Interviewer: A tyrosine on one of the target's strands stands out at this site, amid several acidic residues. The target is a ubiquitin-like domain-containing protein from Brachionus: MPITVKRLSDGSTYLLEDIDPGSFVNTVKRRIRKEFAPQFKNGCRLLFNGKVMKSRHRLKHYKVEDNGIIEMDDRKNWSSSSSSSSSED

The starting antibody Fv is: VH: QVQLVQSGSEVKKPGASVKVSCKASGYSFTNLVFSWVRQAPGQGLEWMGWIDAKDGEKKYGNNLQGRVTVTTDTSTATAYMEVRSLTSDDTAVYYCARSLNHLGIITIAVWGQGTLVTVSS VL: DVVMTQSPLSLPVTLGQPASISCRSSQSLVSNIGNNLLNWFQQRPGQSPRRLIYKAPFRVSGVPDRFSGSGSGTTFTLKISRVEAEDVGIYYCMQSLQQPLTFGQGTKVEIK

In silico complex, binder last:
């Protein structure tokens, strides 16, 4: 399924092709870093419908559907204010 | 993941019309955008246009807009392409393809098997 | 319209040797977010095209890693590091920056 990624720092969007709903959130994070935003590694988190998605969950757990919008929180202050969520999960 | 199965080959006389079907499966039909591409024998690829199955929005290639009509039928999960006023220059394999649309940027991801249309007198 | 120019148009290759196909566009294919809106397709004899490379240089999942894309702006290259018999066919570049979508003329890869 195609998924739109919106980068919160500048509002830019990127289309991820061929995403399996059974994919782990971490797999999606790796593709985003490869194709859209290779320059940031620290503190990047993904949100769907305002909820932070855990890296070890599958996309379908959050009910992400075709043409769904995943927000990528790459703003500088999010990692300091939201690091309680264990960045590795 | 999406599969596109096209109608069989056709032989037409000059001046006739042809309508090629493209049945989609393995994906929600209303989320599909279809492109049509043709390939004359021994020639390259020519993009003919696209249609969005969600709302019927469409665009055509520059030189085909007057003779080509694209449509969809949600009830049968089928896209159609019709070429009117055929000439021998329209002899080609006609492909349907799934396109992806992102903010008006269209690409081609998955191709049907093609439909040979032969126009001969 | 964006004109796409491929070279060579015919490419005889020896099995196991590298192959390189060039594609040039009449204008830059870089999007406003910095992606190259350039694709590569393979059409084996008697088959429909399949996509190898999207938003060059990214390889489609399931495409062998002997295929690689490179280049930016107006000049792009598809490389096959070691040609196999199954790689025979016609290769097309396509730009997706503007409508109408336009293809290069194709490059026919043959073994010999």
């Amino acid at each position: 399924m195609p998924i739109t990624v919106k980068r919160l720092s500048d509002g830019s969007t990127y289309l991820l092709e061929d995403i399996d709903p059974g994919s782990f959130v971490n797999t999606v994070k790796r593709r985003i870093r490869k194709e859209f935003a290779p320059q940031f590694k620290n503190g990047c988190r993904l949100l769907f419908n305002g909820k932070v998605m855990k890296s070890r969950h599958r996309l379908k757990h959050y009910k992400v559907e075709d043409n769904g919008i995943i927000e990528m929180d790459d703003r500088k202050n999010w990692s300091s204010s939201s690091s309680s969520s264990s960045s590795e999960d | 993941q999406v599969q596109l199965v096209q109608s069989g080959s056709e032989v037409k006389k000059p001046g006739a019309s042809v309508k090629v079907s493209c049945k989609a499966s393995g994906y929600s039909f209303t989320n599909l955008v279809f492109s049509w591409v043709r390939q004359a024998p021994g020639q390259g690829l020519e993009w003919m246009g696209w249609i969005d199955a969600k709302d019927g929005e469409k665009k055509y290639g520059n030189n085909l807009q007057g003779r080509v009509t694209v449509t969809t039928d949600t009830s049968t999960a089928t896209a159609y392409m019709e070429v009117r006023s055929l000439t021998s220059d329209d002899t080609a394999v006609y492909y349907c393809a799934r396109s992806l649309n992102h903010l008006g940027i269209i690409t081609i991801a998955v191709w049907g098997q093609g439909t040979l249309v032969t126009v001969s007198s | 319209d964006v004109v796409m120019t491929q070279s060579p148009l015919s490419l005889p290759v020896t099995l196991g040797q590298p192959a390189s196909i060039s594609c040039r566009s009449s204008q830059s294919l870089v999007s406003n977010i910095g992606n190259n809106l350039l694709n590569w397709f393979q059409q084996r004899p008697g088959q429909s095209p399949r996509r190898l490379i999207y938003k060059a240089p990214f390889r489609v999942s399931g495409v062998p890693d002997r295929f690689s894309g490179s280049g930016s702006g107006t000049t792009f290259t598809l490389k096959i590091s070691r040609v196999e018999a199954e790689d025979v066919g016609i290769y097309y570049c396509m730009q997706s920056l503007q409508q109408p979508l336009t293809f290069g003329q194709g490059t026919k890869v043959e073994i010999k």

How does it sit?

Designer: All structures and binding effects here are predictions from modelling, not measurements. Antibody residues are marked HC (heavy chain) or LC (light chain), numbered sequentially along each; unmarked residues are the target's. Both chains touch that tyrosine, Tyr14. HC also reaches Pro2 and Asp66, while LC covers the helix bearing Lys34, Glu35 and Phe36.

Interviewer: The first trial puts valine in place of HC Arg98 and methionine in place of LC Phe58.

Designer: Predicted binding is far weaker, with no reliable docking. HC Arg98 only grazes Pro2, while LC Phe58 rests against Lys34 and Glu35. Losing that ring may matter, but either mutation could be responsible.

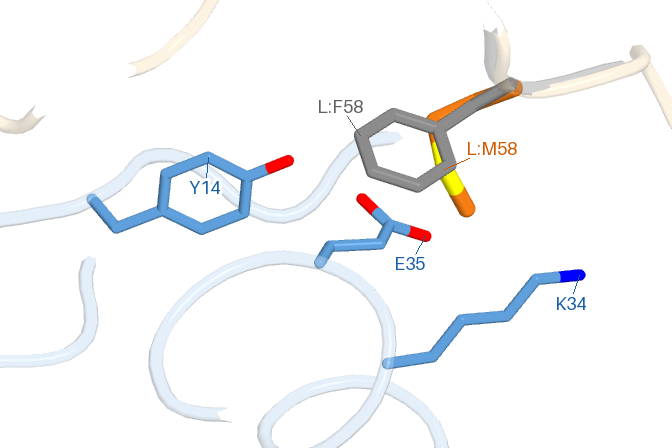
Methionine (orange) in place of LC Phe58 (gray), overlaid on the earlier pose near target Lys34 and Glu35 (blue). Only one of the repeated predictions is pictured each time, with dashes for its possible hydrogen bonds; the discussion ignores those that don't recur across predictions.

Interviewer: What about glutamate in place of LC Asn35 and tryptophan in place of LC Tyr54?

Designer: The calculation strongly disfavors them and finds no convincing placement. LC Asn35 touches Tyr14, and framework LC Tyr54 hydrogen-bonds to Glu35. Tryptophan lacks that hydroxyl, and glutamate may be repelled by nearby acids.

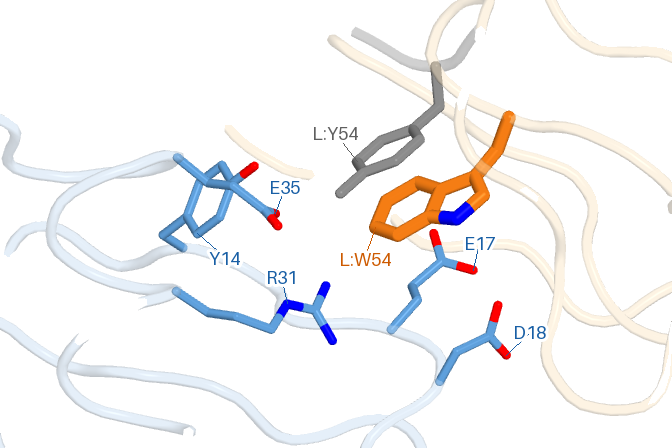
Tryptophan in place of LC Tyr54, near Glu17, Arg31 and Glu35.

Interviewer: Aspartate in place of HC Asn31, with arginine in place of LC Lys55?

Designer: Predicted binding is essentially unchanged. HC position 31 still just brushes Asn67. LC Arg55 trades lysine's Tyr14 packing and Leu15 backbone bond for a Glu35 salt bridge and Phe36 packing, apparently an even exchange.

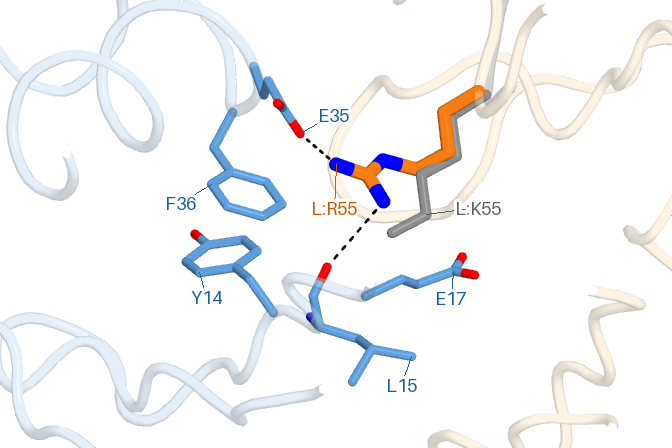
Arginine in place of LC Lys55, with Tyr14, Leu15, Glu35 and Phe36.

Interviewer: Arginine in place of LC Asn35, and tryptophan in place of LC Lys55?

Designer: The modelled interaction gets much weaker, leaving no dependable pose. Both original residues touch Tyr14, so larger replacements may crowd it, and tryptophan removes a positive charge near the target's glutamates.

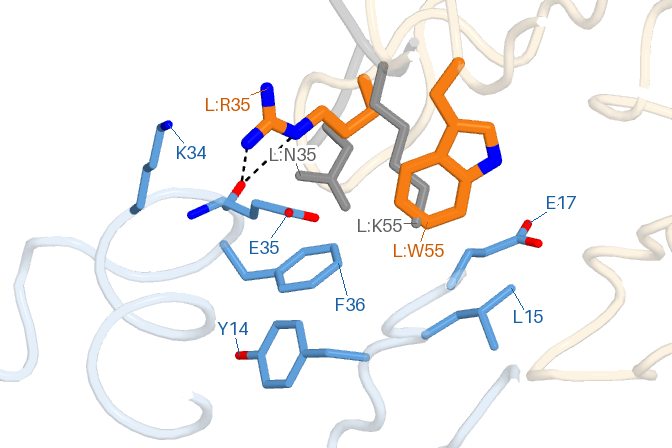
Arginine in place of LC Asn35 and tryptophan in place of LC Lys55, near Tyr14 and Glu35.

Interviewer: Arginine in place of LC Lys55 again, with glutamate in place of LC Phe58?

Designer: The calculation rates this about level. LC Arg55 keeps the Leu15 bond and bridges Glu17 and Glu35. LC Glu58 pairs with Lys34 but lies beside negative Glu35, which LC Tyr54 releases. Gains and losses seem to cancel.

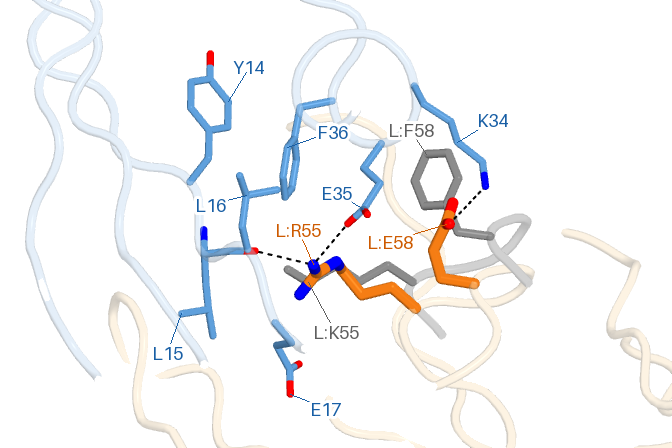
Arginine in place of LC Lys55 and glutamate in place of LC Phe58, with Glu17, Lys34 and Glu35.

Interviewer: Aspartate in place of HC Thr107, and tryptophan in place of LC Phe58?

Designer: This is predicted to diminish binding sharply, and docking becomes uncertain. HC Thr107 skims Glu17, so aspartate could repel it; tryptophan may fit the helix poorly.

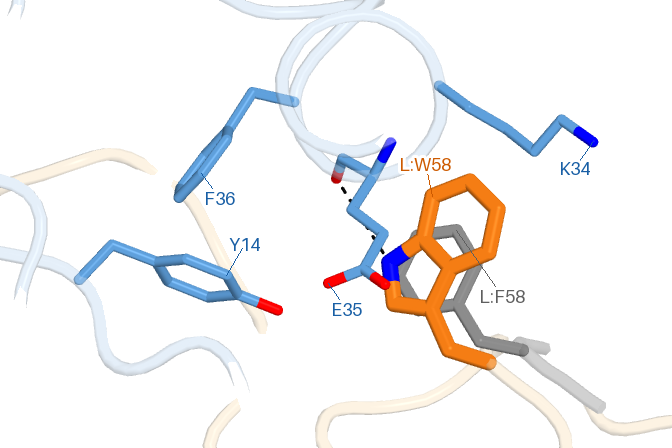
Tryptophan in place of LC Phe58, beside Lys34 and Glu35.

Interviewer: Lysine in place of LC Asn35, and leucine in place of LC Lys55?

Designer: Predicted binding is much weaker, without a credible pose. Leucine cannot supply lysine's bond to the Leu15 backbone, though the new charge beside Tyr14 may also contribute.

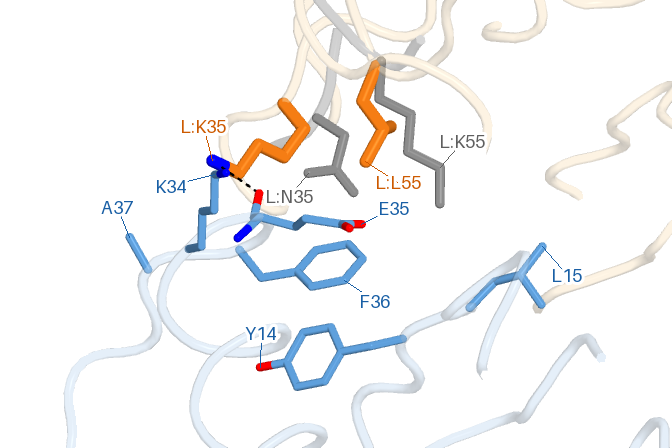
Lysine in place of LC Asn35 and leucine in place of LC Lys55, near Tyr14 and Leu15.

Interviewer: Glutamine in place of LC Asn35, and leucine in place of LC Val60?

Designer: The pair is predicted to boost binding and becomes the working design. The longer amide leaves Tyr14 to hydrogen-bond with the Glu35 backbone and lie against Phe36. LC Leu60 reaches Asp18, where valine had no steady contact. Either could help. Elsewhere, HC His102 swaps Thr13 packing for a bond to its backbone, and HC Tyr27 loses its Asp66 hydrogen bond.

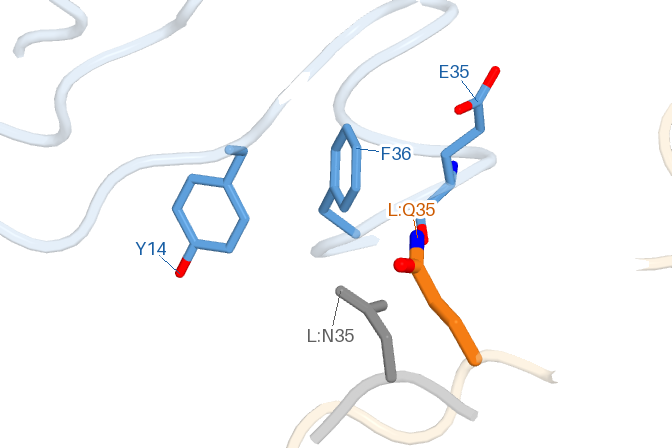
Glutamine in place of LC Asn35, with Tyr14, Glu35 and Phe36.

Interviewer: From there, phenylalanine in place of HC His102 and asparagine in place of LC Ser31?

Designer: The calculation heavily disfavors this. Phenylalanine packs along Thr13, Tyr14 and Leu15 but cannot make histidine's hydrogen bonds to Thr13, the likely cost. LC position 31 makes no lasting contact either way.

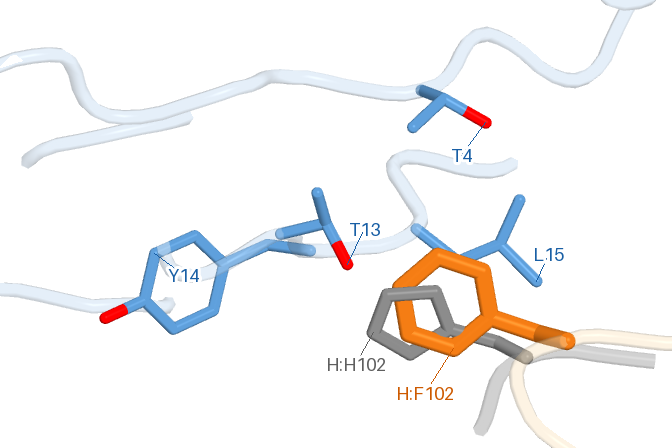
Phenylalanine in place of HC His102, along Thr13, Tyr14 and Leu15.

Interviewer: Glutamine in place of HC Tyr27, and glutamate in place of HC His102?

Designer: The modelled interaction gets weaker. HC Gln27 still touches Asp66. HC Glu102 bonds to the Leu15 backbone but abandons Thr13 and Tyr14, and LC loses its Phe36 packing, suggesting a less favorable seating.

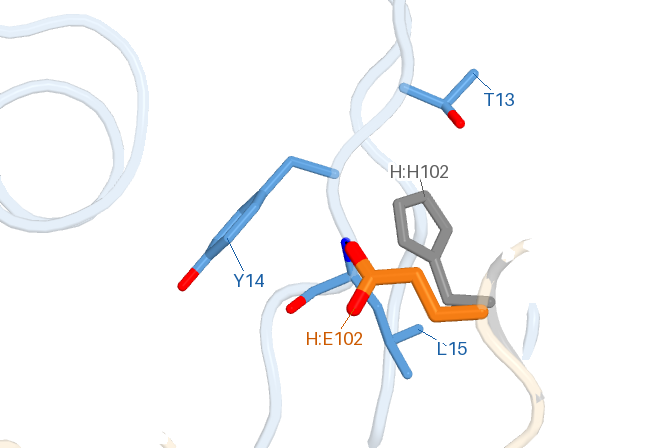
Glutamate in place of HC His102, beside Thr13, Tyr14 and Leu15.

Interviewer: Phenylalanine in place of HC His102, now with valine in place of LC Ala56?

Designer: Predicted binding is far weaker. The Thr13 bonds vanish again, as does Phe36 packing, while LC position 56 stays off the target. The repetition suggests that a ring without polar atoms is insufficient here.

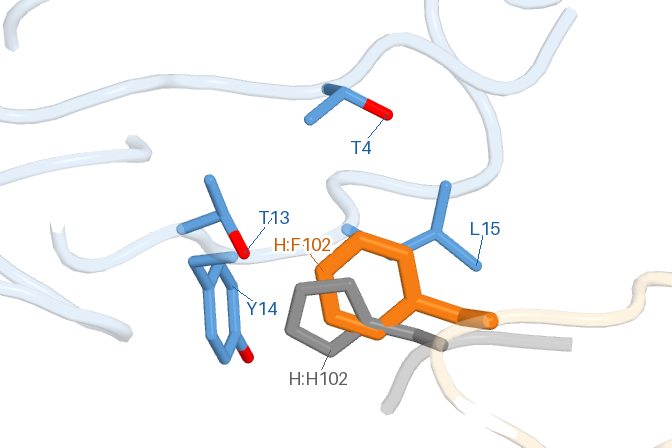
Phenylalanine in place of HC His102, facing Thr13, Tyr14 and Leu15.

Interviewer: Aspartate in place of HC Asn31, and arginine in place of HC His102?

Designer: These are strongly disfavored by the calculation, with no settled pose. That aspartate seemed tolerated earlier, so I suspect arginine is too long to reproduce histidine's fit at Thr13.

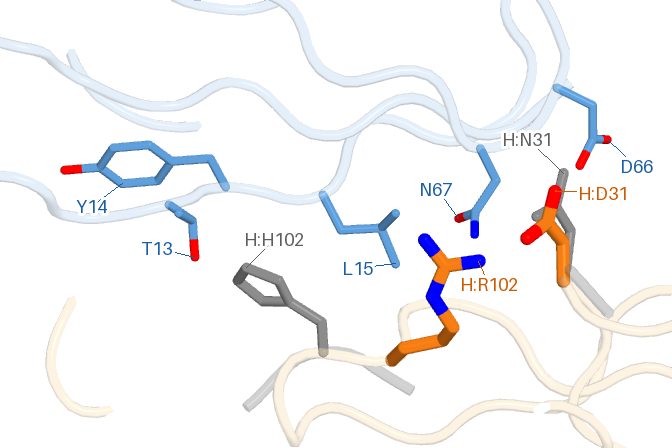
Aspartate in place of HC Asn31 and arginine in place of HC His102, overlaid on the earlier pose near Asn67 and Thr13.

Interviewer: Arginine in place of HC Tyr27, and leucine in place of HC Arg98?

Designer: The modelled interaction weakens greatly and loses its defined placement. In the working design both originals contact Asp66, with HC Arg98 forming a salt bridge and packing against Pro2. Leucine cannot pair with that charge.

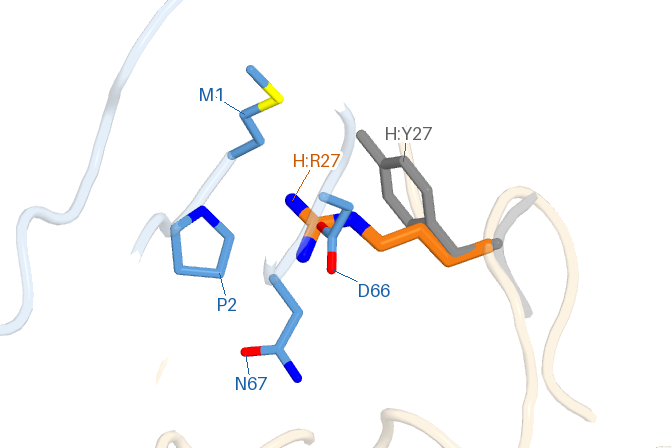
Arginine in place of HC Tyr27, overlaid on the earlier pose near Met1 and Asp66.

Interviewer: Leucine in place of HC Arg98, with glycine in place of LC Ser61?

Designer: Predicted binding falls steeply, again without reliable docking. The recurring leucine implicates the Asp66 salt bridge, but glycine also removes serine's side-chain bond to Asp18.

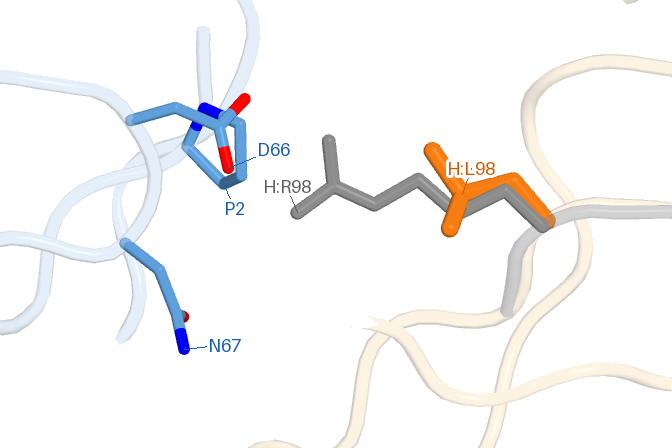
Leucine in place of HC Arg98, overlaid on the earlier pose near Pro2 and Asp66.

Interviewer: Phenylalanine in place of HC Asn31, and glutamine in place of HC Leu103?

Designer: They are predicted to diminish binding. HC Phe31 only brushes Asn67, while HC Gln103 turns a glancing Thr13 contact into a hydrogen bond. The contacts don't explain the decline.

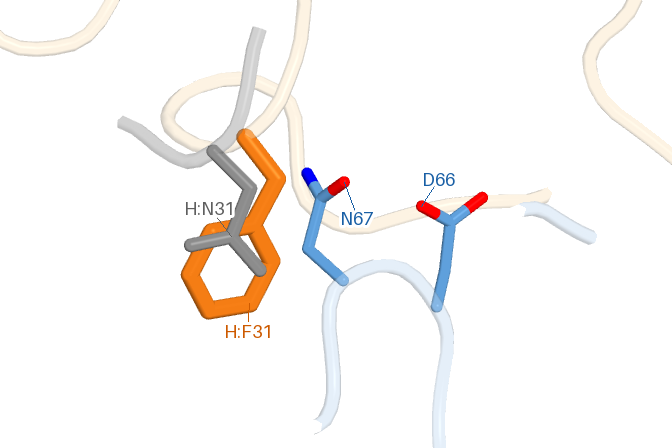
Phenylalanine in place of HC Asn31, near Asp66 and Asn67.

Interviewer: Valine in place of HC Leu100, and leucine in place of LC Lys55?

Designer: Predicted binding is far weaker, and no trustworthy pose emerges. Shorter valine may underfill the space among Pro2, Leu15 and Glu17, while LC Leu55 again cannot bond to the Leu15 backbone through its side chain.

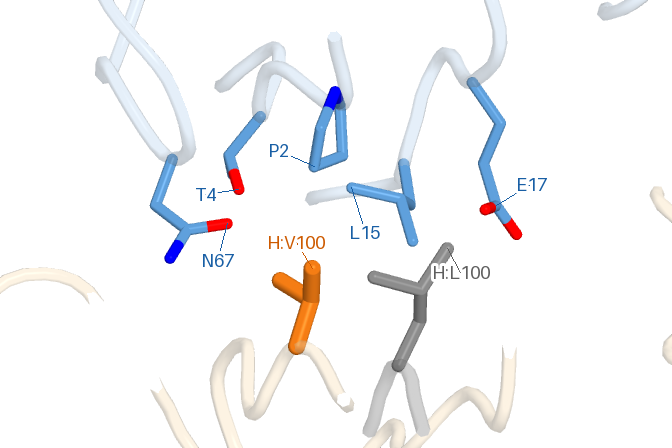
Valine in place of HC Leu100, among Pro2, Leu15 and Glu17.

Interviewer: Arginine in place of HC Tyr27, and valine in place of LC Gln35?

Designer: The calculation disfavors them. HC Arg27 gains an Asp66 salt bridge, but valine gives up glutamine's Glu35 backbone bond and Phe36 packing. HC Arg98 also leaves Pro2, and HC His102 loses its Thr13 backbone bond. These losses probably outweigh the gain.

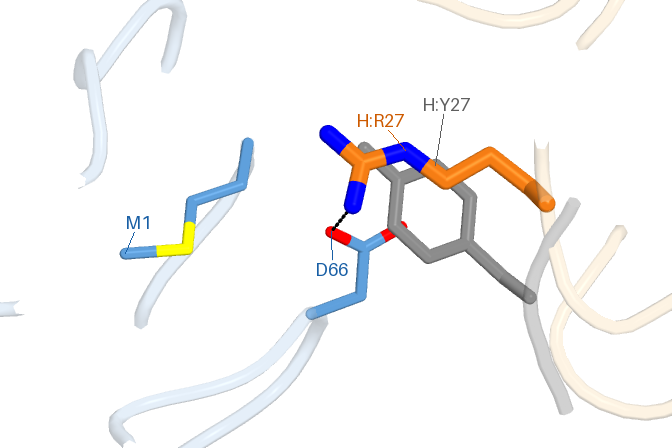
Arginine in place of HC Tyr27, beside Met1 and Asp66.

Interviewer: Leucine in place of HC Asn101, and arginine in place of LC Ser61?

Designer: The modelled interaction gets stronger, and both mutations are kept. Serine bonded to Asp18; arginine keeps the main-chain bond and packs against and forms salt bridges with Asp18 and Asp20. HC position 101 has no steady contact before or after, so arginine is the likelier contributor, though not isolated.

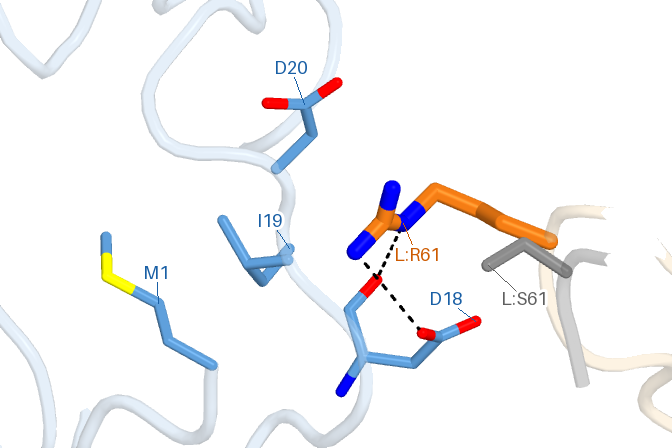
Arginine in place of LC Ser61, with Asp18 and Asp20.

Interviewer: Which design comes out best overall?

Designer: That one, carrying HC Leu101 and LC Gln35, Leu60 and Arg61. Predicted binding is far stronger than at the start, with moderate confidence in the interface. Its sequence is: VH: QVQLVQSGSEVKKPGASVKVSCKASGYSFTNLVFSWVRQAPGQGLEWMGWIDAKDGEKKYGNNLQGRVTVTTDTSTATAYMEVRSLTSDDTAVYYCARSLLHLGIITIAVWGQGTLVTVSS VL: DVVMTQSPLSLPVTLGQPASISCRSSQSLVSNIGQNLLNWFQQRPGQSPRRLIYKAPFRLRGVPDRFSGSGSGTTFTLKISRVEAEDVGIYYCMQSLQQPLTFGQGTKVEIK

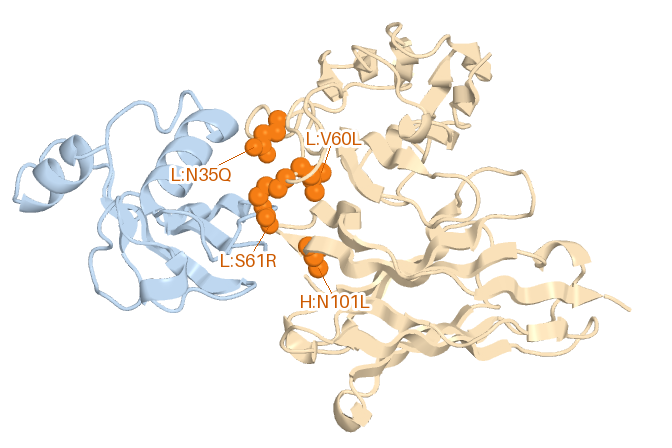
The final complex, target pale blue and antibody pale orange, with changed side chains as orange spheres.

Interviewer: So what does this target want?

Designer: The predictions favor positive side chains facing its acids: HC Arg98 at Asp66, LC Arg61 at Asp18 and Asp20, and lysine or arginine at LC position 55, near Glu35. They favor HC His102's polar ring at Thr13 and LC Gln35's neutral amide at the helix backbone. The preferred model also keeps LC Arg51 paired with Glu17, LC Tyr54 bonded to Glu35, and packing from HC Leu100 and LC Ile33, Phe58 and Leu60.

Since mutations come in pairs, individual blame is tentative. Still, the predictions argue against replacing HC His102, making HC position 98 or LC position 55 hydrophobic, charging LC position 35, or putting tryptophan against the helix.